# A nanobody interface with UPF0102 protein H8709_01705

A glutamine stands out at the chosen site on UPF0102 protein H8709_01705, from Eubacteriales. Its polar side chain projects from a strand, between a glycine- and proline-containing loop and a patch of hydrophobic residues. The binder examined against this site is a 113-residue nanobody (VHH). All structures and effects on binding described here come from computation, and none has been measured.

Target sequence: MSRRDTGRLGEDVCGKVLAAAGYQIVARNYHSRYGEIDLIAQKDGVLAFVEVKARREDSIALPREFVDIKKQRKIIKTALSYLSVTGSPLQPRFDVFEVCLDPSTGKVSGTQHIENAFEAGDIDEIF

Starting nanobody: QVQLVESGGGLVQPGRSLRLSCAASGYTISSYSMAWYRQAPGKQRELVASINTVVRTWYADSVKGRFTISRDNGKNTVYLQMNSLKPEDTAVYYCNVGLLGYWGQGTQVTVSS

Predicted structure:
Amino acid sequence: MSRRDTGRLGEDVCGKVLAAAGYQIVARNYHSRYGEIDLIAQKDGVLAFVEVKARREDSIALPREFVDIKKQRKIIKTALSYLSVTGSPLQPRFDVFEVCLDPSTGKVSGTQHIENAFEAGDIDEIF
Amino acid sequence: QVQLVESGGGLVQPGRSLRLSCAASGYTISSYSMAWYRQAPGKQRELVASINTVVRTWYADSVKGRFTISRDNGKNTVYLQMNSLKPEDTAVYYCNVGLLGYWGQGTQVTVSS
Repeated sequence: MSRRDTGRLGEDVCGKVLAAAGYQIVARNYHSRYGEIDLIAQKDGVLAFVEVKARREDSIALPREFVDIKKQRKIIKTALSYLSVTGSPLQPRFDVFEVCLDPSTGKVSGTQHIENAFEAGDIDEIF
Repeated sequence: QVQLVESGGGLVQPGRSLRLSCAASGYTISSYSMAWYRQAPGKQRELVASINTVVRTWYADSVKGRFTISRDNGKNTVYLQMNSLKPEDTAVYYCNVGLLGYWGQGTQVTVSS
């Protein structure tokens, strides 16, 4: 399975899991001049900007990877663009959705939705 | 450093009104969406109302029509006007800057006969 196919699988799984949890998916692969956000979803007044990360079960000690600072900046700026364009009053939250893959079959073996994985207040350079 | 300080809580009878204030310091609220959350004993914190920089609002169904969020950028303060209070509105109320992750200390609201 190619890297692009793995990315699409992870995003499709993320969308299904979030929808089952009561989220409304409002955008997929949202682009701005600053970057891209994999999924944007809303529930109970929260607007979740979701980064989907896929990993193989055999790859590591770490249960999940943090989004690096450069990527966080791009996501936050893209989210600010989304909020400005839509005028949404919903509360922004930056999430990570981790998809674990079985290295032998390439199929999804597990998922983890990490709410509030990072915040703009942790990144002084944006403001 | 950023501080959010809530005030205006208290004990009131059902059907009465309270106005909560959230005074911000260390940053200017004019550039950020602001929100009120509440947490009743033994329950999860829940989003009650939010207001963005162009004064568009969102309200939880349980308070819609009774509560009004507003902002006064000149005083760097956000308000929650709570009318027709019910016992189920009893909670500690917190203001929050969602984008930045800052929270106040909370103010207790108790609605009891």

Numbering is sequential along each chain and follows no antibody scheme. In the starting model, that glutamine, target Gln91, meets nanobody Ala35, Leu47, Ser50 and Asn96. The CDR2 loop lies along target residues 86–90, while Leu99 of CDR3 occupies the hydrophobic patch. Each variant is built on and compared with the incumbent, the best design so far. Replacements are always in the nanobody.

## 1. Positions 52, 98 and 100

Asn52→Ser, Gly98→Ser and Leu100→Ser together probably bring a large loss in predicted affinity. In the incumbent, Asn52 hydrogen-bonds to the backbone of target Gly87 and Ser88, Gly98 grazes target Gln91 and Pro92, and Leu100 rests on target Phe127. The variant has no reliable pose, so its contacts and the cause remain unknown.

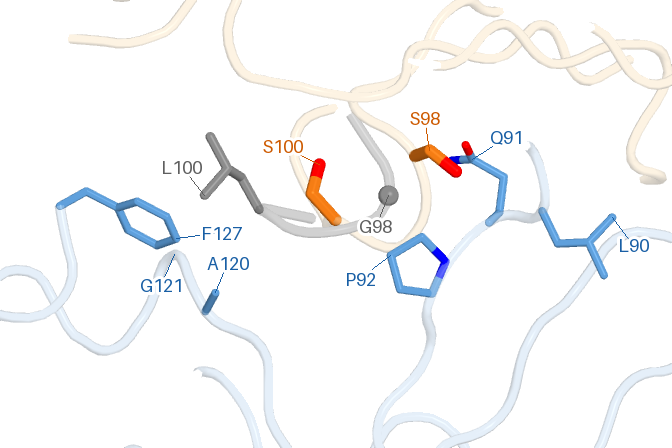
Leu100→Ser and Gly98→Ser are overlaid on the earlier pose near target Gln91, Pro92 and Phe127, with old side chains gray, new ones orange and target residues blue. Here and below, any dashes link polar atoms that lie close in one sampled model; the description keeps to bonds found in a majority of the models.

## 2. Positions 56, 58 and 96

The variant with Arg56→Glu, Trp58→Phe and Asn96→Leu shows far poorer predicted binding and no dependable placement. It reverses a charge beside the target's Thr86–Gly87 backbone, shrinks the ring covering target Asp44, Gly45, Pro89 and Leu90, and removes a hydrogen-bonding partner of target Gln91. Any of these could contribute.

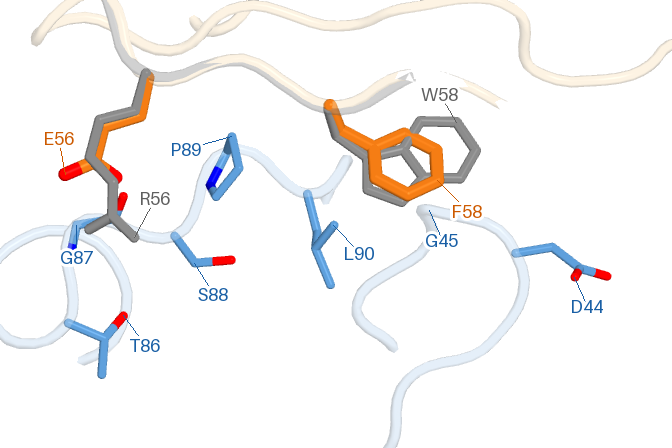
Trp58→Phe and Arg56→Glu are overlaid on the earlier pose beside target Asp44, Gly45 and residues 86–90.

## 3. Position 98

The Gly98→Ser variant is predicted to be a much weaker binder than the incumbent. Glycine only brushes target Gln91 and Pro92, and serine yields no trustworthy complex. In this particular CDR3, the loop may need glycine's flexibility or the space it leaves. This replacement could by itself account for variant 1.

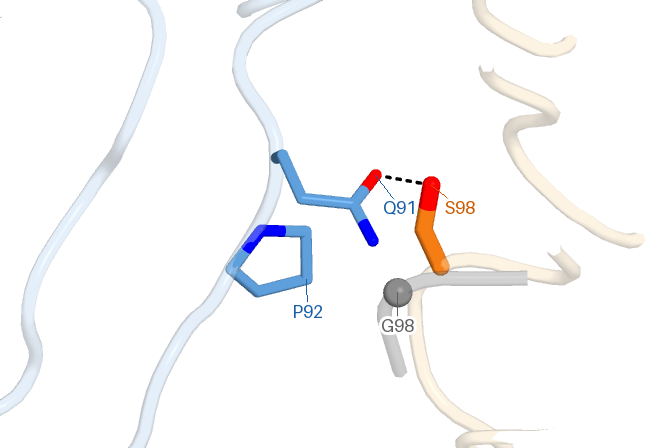
Gly98→Ser is shown beside target Gln91 and Pro92.

## 4. Positions 99, 100 and 102

According to the model, combining Leu99→Phe, Leu100→Ile and Tyr102→Thr decreases binding. Phe99 stays against target Leu80, Pro92, Phe94 and Ala120 and reaches Ile76 and Leu83, but loses leucine's contact with Phe127 and its backbone hydrogen bond to Ala120. Ile100 also leaves target Phe127, and Thr102 makes no steady contact. The wider reach of the ring may come at the expense of the loop's fit.

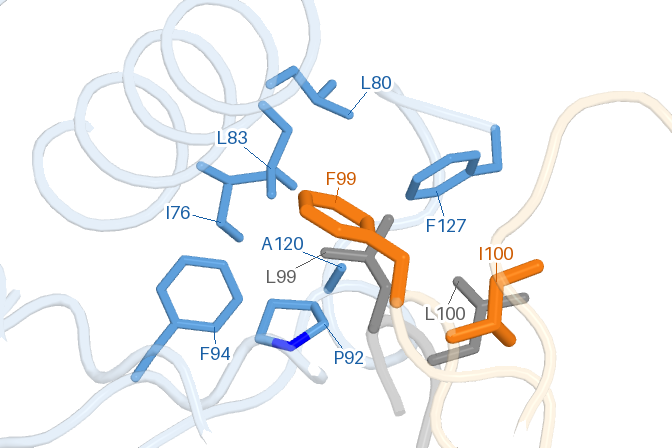
Leu99→Phe and Leu100→Ile are shown with target Ile76, Leu80, Leu83, Pro92, Phe94, Ala120 and Phe127.

## 5. Position 96

Relative to the incumbent, Asn96→Ser seems to strongly disfavor the modelled complex, and no credible pose emerges. Asn96, in CDR3, hydrogen-bonds to target Gln91. Serine is also polar but shorter, which suggests that the reach and geometry of the amide matter.

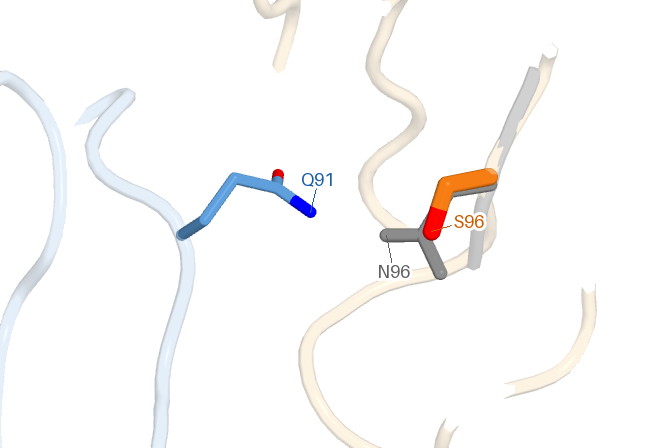
Asn96→Ser is overlaid on the earlier pose next to target Gln91.

## 6. Position 56

Arg56→Asn probably makes no real difference to predicted affinity, and the incumbent stands. Asparagine gives up the hydrogen bond to the backbone of target Thr86 but keeps that to Gly87 and still lies against Pro89. Elsewhere, nanobody Tyr32 and Leu100 shift from target Phe127 to Ile123. Arginine's length and charge appear dispensable here.

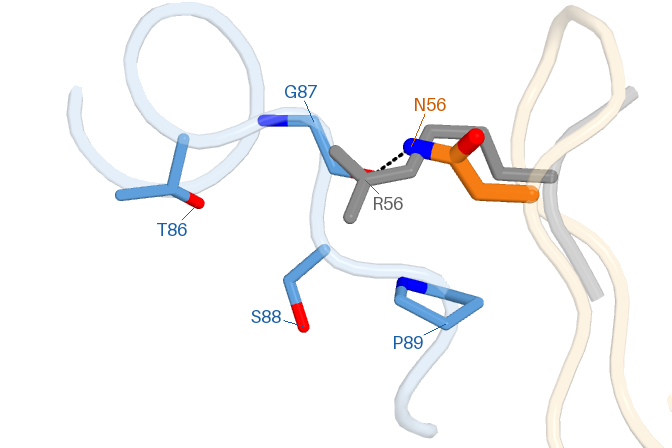
Arg56→Asn is shown along target Thr86, Gly87, Ser88 and Pro89.

## 7. Positions 35, 57 and 96

The variant with Ala35→Leu, Thr57→Ile and Asn96→Tyr shows much poorer computed binding, with no settled pose. Thr57 only skims target Pro89, whereas Ala35 and Asn96 both meet target Gln91. Enlarging both may crowd the glutamine, although losing the Asn96 amide could suffice.

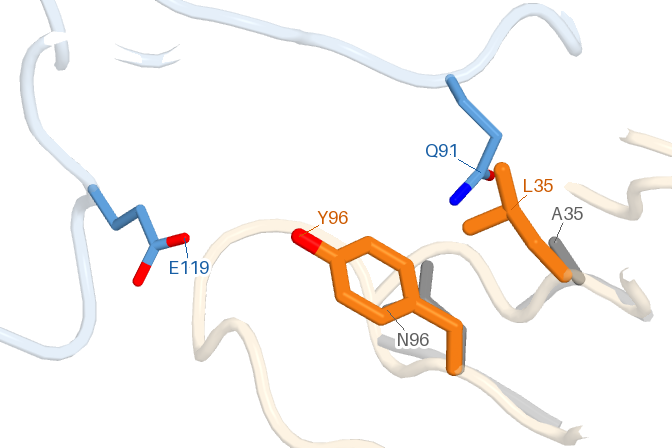
Asn96→Tyr and Ala35→Leu are overlaid on the earlier pose with target Gln91 and Glu119.

## 8. Positions 35, 99 and 102

With Ala35→Val, Leu99→Trp and Tyr102→Ser, the nanobody is predicted to bind far more weakly than the incumbent. Valine adds bulk where alanine meets target Gln91, tryptophan may overfill the hydrophobic patch, and Tyr102 had only a faint contact with target Gly121. Without a reliable pose, crowding remains a conjecture.

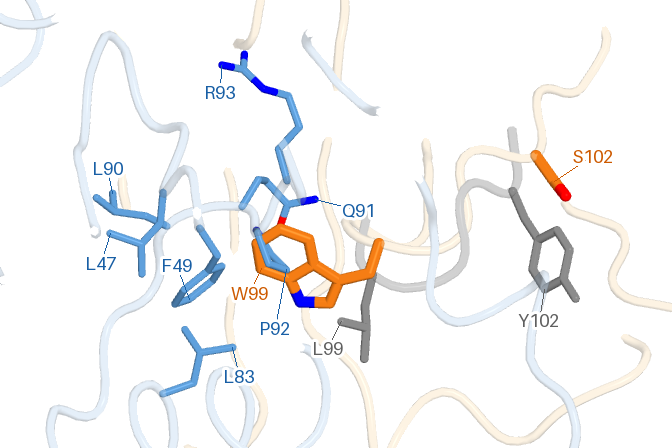
Leu99→Trp and Tyr102→Ser are overlaid on the earlier pose near target Leu47, Phe49, Leu83 and residues 90–93.

## 9. Positions 32, 57 and 100

In the model, Tyr32→Lys, Thr57→Asn and Leu100→Phe together sharply decrease binding. The incumbent's Tyr32 and Leu100 both lean on target Phe127, while Thr57 sits at the margin of the interface. The variant cannot be placed with confidence, so the effects of the new charge, amide and ring cannot be separated.

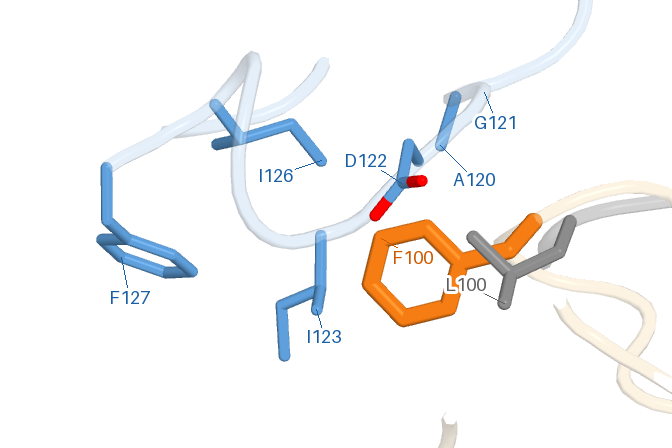
Leu100→Phe is shown beside target residues 120–123, Ile126 and Phe127.

## 10. Positions 56 and 99

Relative to the incumbent, Arg56→Asn with Leu99→Ile seems to favor the modelled complex, and both are carried forward. Asn56 again bonds to the backbone of target Gly87. Ile99 keeps target Leu80, Pro92 and Phe94, but here lacks leucine's contacts with Ala120 and Phe127. Nanobody Tyr37, in the framework, now packs against and hydrogen-bonds to target Gln91, while Ser50 stops packing on it and Asn52 settles against target Gly87.

Since Arg56→Asn alone is neutral, the gain appears to require Ile99, by itself or in combination. Its branch near the backbone may reseat CDR3 and improve the fit around the glutamine.

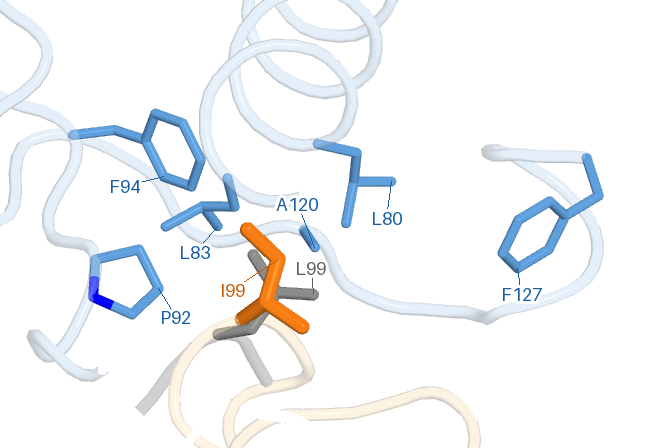
Leu99→Ile is shown among target Leu80, Leu83, Pro92, Phe94, Ala120 and Phe127.

## 11. Positions 27, 51 and 52

Tyr27→Trp, Ile51→Val and Asn52→Val together probably cause a large drop in predicted affinity. Neither Trp27 nor Val51 steadily touches the target. Val52 still meets target Pro89, but its hydrocarbon side chain cannot hydrogen-bond to the Gly87 backbone. The bond from nanobody Tyr37 to target Gln91 also disappears. These polar losses are plausible causes, though effects on the nanobody's own loops cannot be excluded.

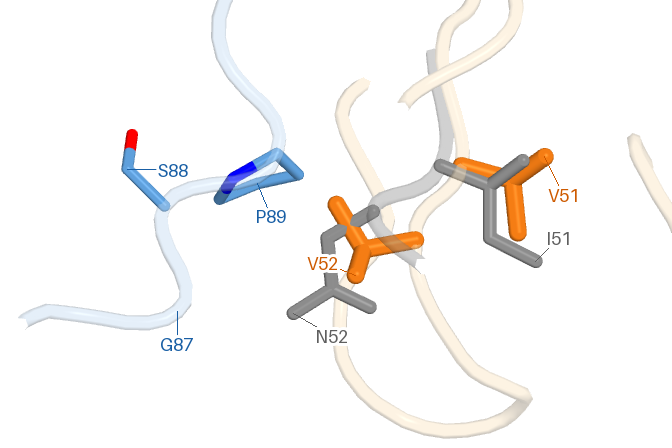
Asn52→Val and Ile51→Val are shown beside target Gly87, Ser88 and Pro89.

## 12. Positions 50 and 100

The variant with Ser50→Gln and Leu100→Tyr shows far poorer predicted binding and no convincing pose. In the incumbent, Ser50 hydrogen-bonds to the backbone of target Pro89, and Leu100 rests on target Ile123. Glutamine may be too long for so close an approach, or tyrosine too bulky for its place.

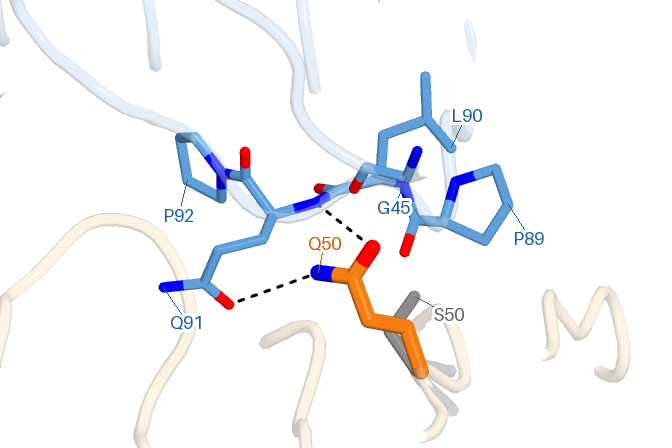
Ser50→Gln is shown with target Gly45 and residues 89–92.

## 13. Positions 33, 98 and 100

The variant with Ser33→Gly, Gly98→Ser and Leu100→Ser is predicted to be a stronger binder and becomes the incumbent. Ser98 adds a hydrogen bond to target Gln91. Ser100 retains the contact with target Ile123, which nanobody Tyr32 also touches, and Gly33 gives up a slight contact with target Ser88.

The new bond is an attractive explanation, but no replacement is isolated, and Gly98→Ser is strongly unfavorable in the starting design. Neighbors such as Ile99 or Gly33 may now make room for the hydroxyl.

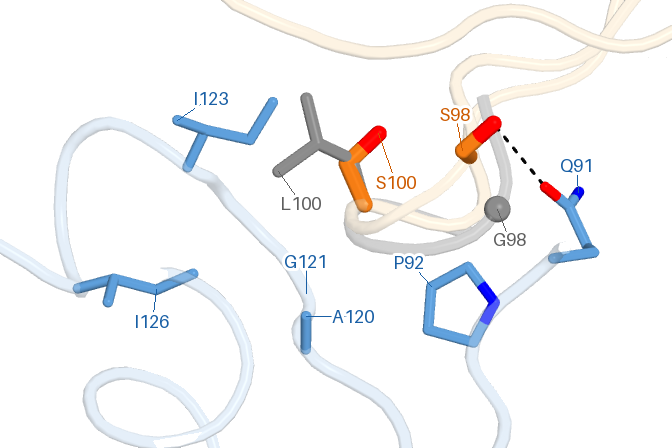
Leu100→Ser and Gly98→Ser are shown with target Gln91, Pro92, Ala120, Gly121, Ile123 and Ile126.

## 14. Positions 52, 56 and 98

According to the model, combining Asn52→Ser, Asn56→Lys and Ser98→Gln decreases binding. Ser52 keeps the bond to the backbone of target Gly87, while Lys56 bonds to Thr86 instead. Gln98 leaves target Gln91, reaching Leu83, Pro92 and the backbone of Ser88 and Leu90. Nanobody Val54 and Tyr102 also gain contacts, yet these additions apparently fail to offset the losses, perhaps chiefly the bond to Gln91.

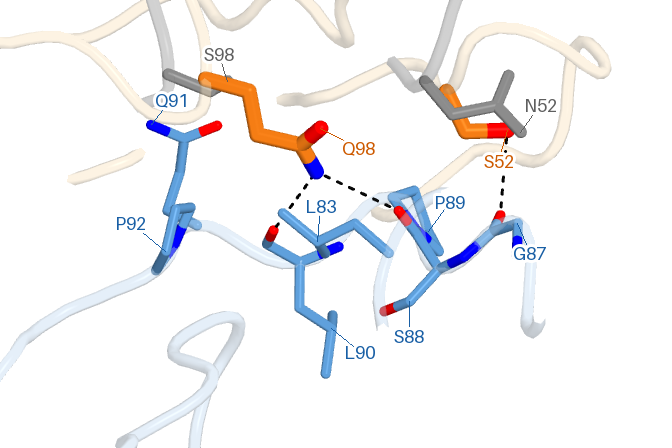
Ser98→Gln and Asn52→Ser are shown with target Leu83 and residues 87–92.

## 15. Position 32

Relative to the incumbent, Tyr32→Ser seems to favor the modelled complex, and it is carried forward. In CDR1, Tyr32 lies against target Ile123, whereas Ser32 makes no steady contact. Nanobody Ser100 also leaves that isoleucine. These losses do not explain the gain, although removing the ring may let CDR3 settle more comfortably.

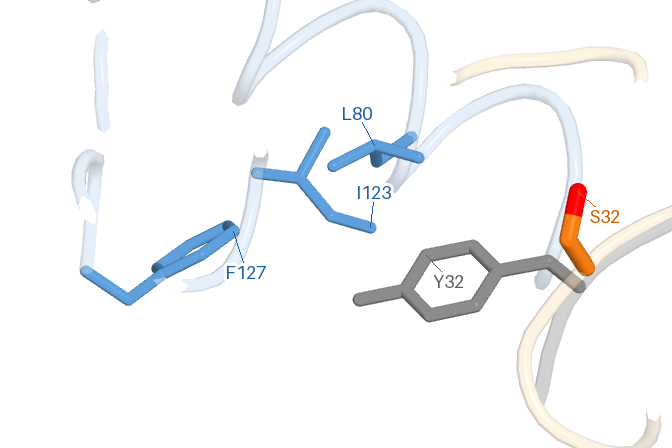
Tyr32→Ser is shown near target Leu80, Ile123 and Phe127.

## 16. Positions 52, 58 and 98

Asn52→Ser, Trp58→Tyr and Ser98→Phe together probably bring a large loss in predicted affinity. Ser52 keeps its bond to target Gly87, and Tyr58 covers the same residues as tryptophan. Phe98 spreads over target residues 89–92 but cannot hydrogen-bond to Gln91, and nanobody Ala35 and Leu47 lose contact with that glutamine. The ring may be displacing it from its partners.

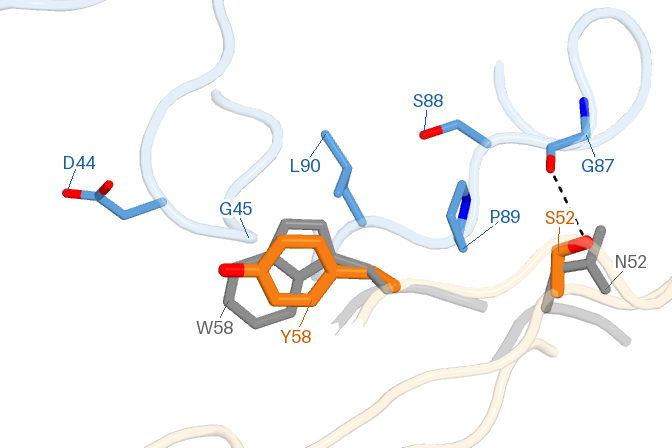
Trp58→Tyr and Asn52→Ser are shown with target Asp44, Gly45 and residues 87–90.

## 17. Positions 31 and 52

The variant with Ser31→Lys and Asn52→Ser shows essentially unchanged predicted binding, and neither replacement is kept. Where Ser31 has no steady partner, Lys31 forms a salt bridge with target Asp124. Ser52 still touches target Pro89 but here loses Gly87. The effects may cancel, or both may be small.

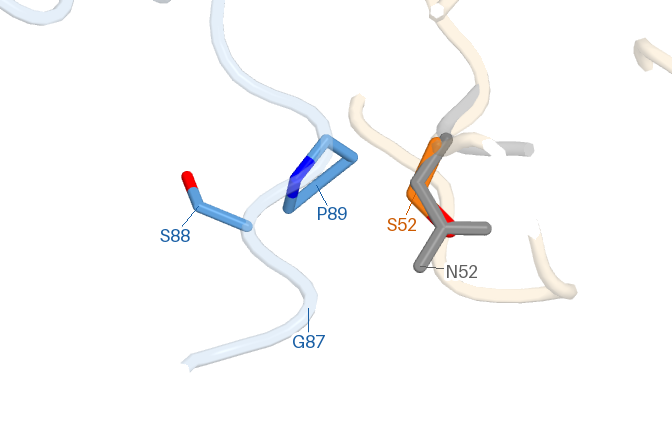
Asn52→Ser is shown beside target Gly87, Ser88 and Pro89.

## 18. Positions 50, 58 and 99

With Ser50→Phe, Trp58→Ser and Ile99→Val, the nanobody is predicted to bind much more weakly, and no reliable pose is found. Phenylalanine cannot reproduce the hydroxyl's bond to target Pro89, and serine lacks the broad face of Trp58. Valine shortens a side chain that, in the incumbent, spans target Leu80, Pro92, Phe94, Ala120 and Ile123. Their separate contributions are unresolved.

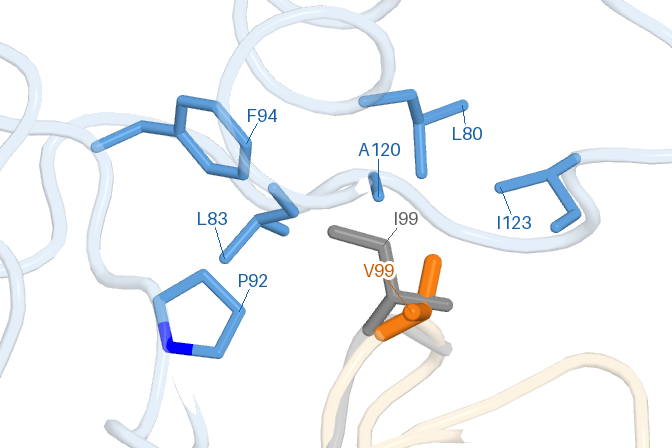
Ile99→Val is overlaid on the earlier pose among target Leu80, Leu83, Pro92, Phe94, Ala120 and Ile123.

## The resulting design and what the target favors

The best design is variant 15, which carries Tyr32→Ser, Ser33→Gly, Arg56→Asn, Gly98→Ser, Leu99→Ile and Leu100→Ser. Its interface is confidently modelled, and its predicted binding is far better than that of the starting nanobody.

Final nanobody: QVQLVESGGGLVQPGRSLRLSCAASGYTISSSGMAWYRQAPGKQRELVASINTVVNTWYADSVKGRFTISRDNGKNTVYLQMNSLKPEDTAVYYCNVSISGYWGQGTQVTVSS

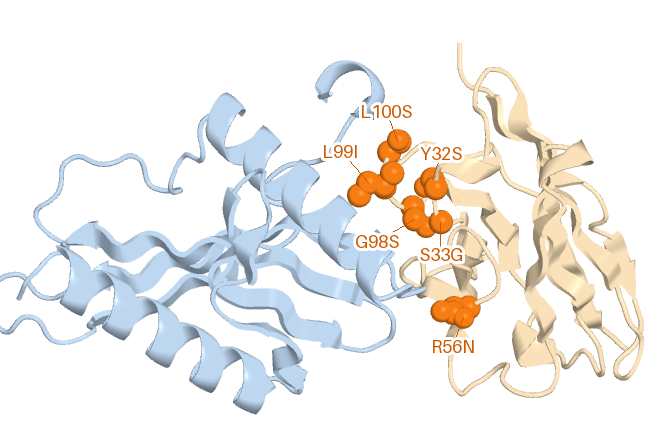
The whole final complex is shown with the target pale blue, the nanobody pale orange and side chains that differ from the start as orange spheres.

The predictions favor a close, polar fit around target Gln91. Nanobody Tyr37, Asn96 and Ser98 hydrogen-bond to it, while Ala35 and Leu47 pack against it. Asn96 has the most direct support, and Ser98 is favorable only in the later sequence context.

Along the target's 87–90 loop, they favor compact polar side chains that bond to the backbone: nanobody Ser50 to Pro89, and Asn52 and Asn56 to Gly87. Beside them, Trp58 offers a broad aromatic face to target Asp44, Gly45, Pro89 and Leu90. The patch around target Leu80, Pro92 and Phe94 appears to suit a medium-sized aliphatic residue, with isoleucine the best tried at position 99. At the edge, small residues serve at positions 32 and 100, where nanobody Ser100 bonds to the backbone of target Gly121.

The predictions argue against replacing Asn96 or Trp58, enlarging positions 35 and 50, making position 52 hydrophobic, extending position 98 beyond serine, or placing aromatic rings at 99 and 100. Most of these cautions rest on combined replacements and remain provisional. Overall, the models favor preserving the fit around target Gln91 over adding contacts elsewhere.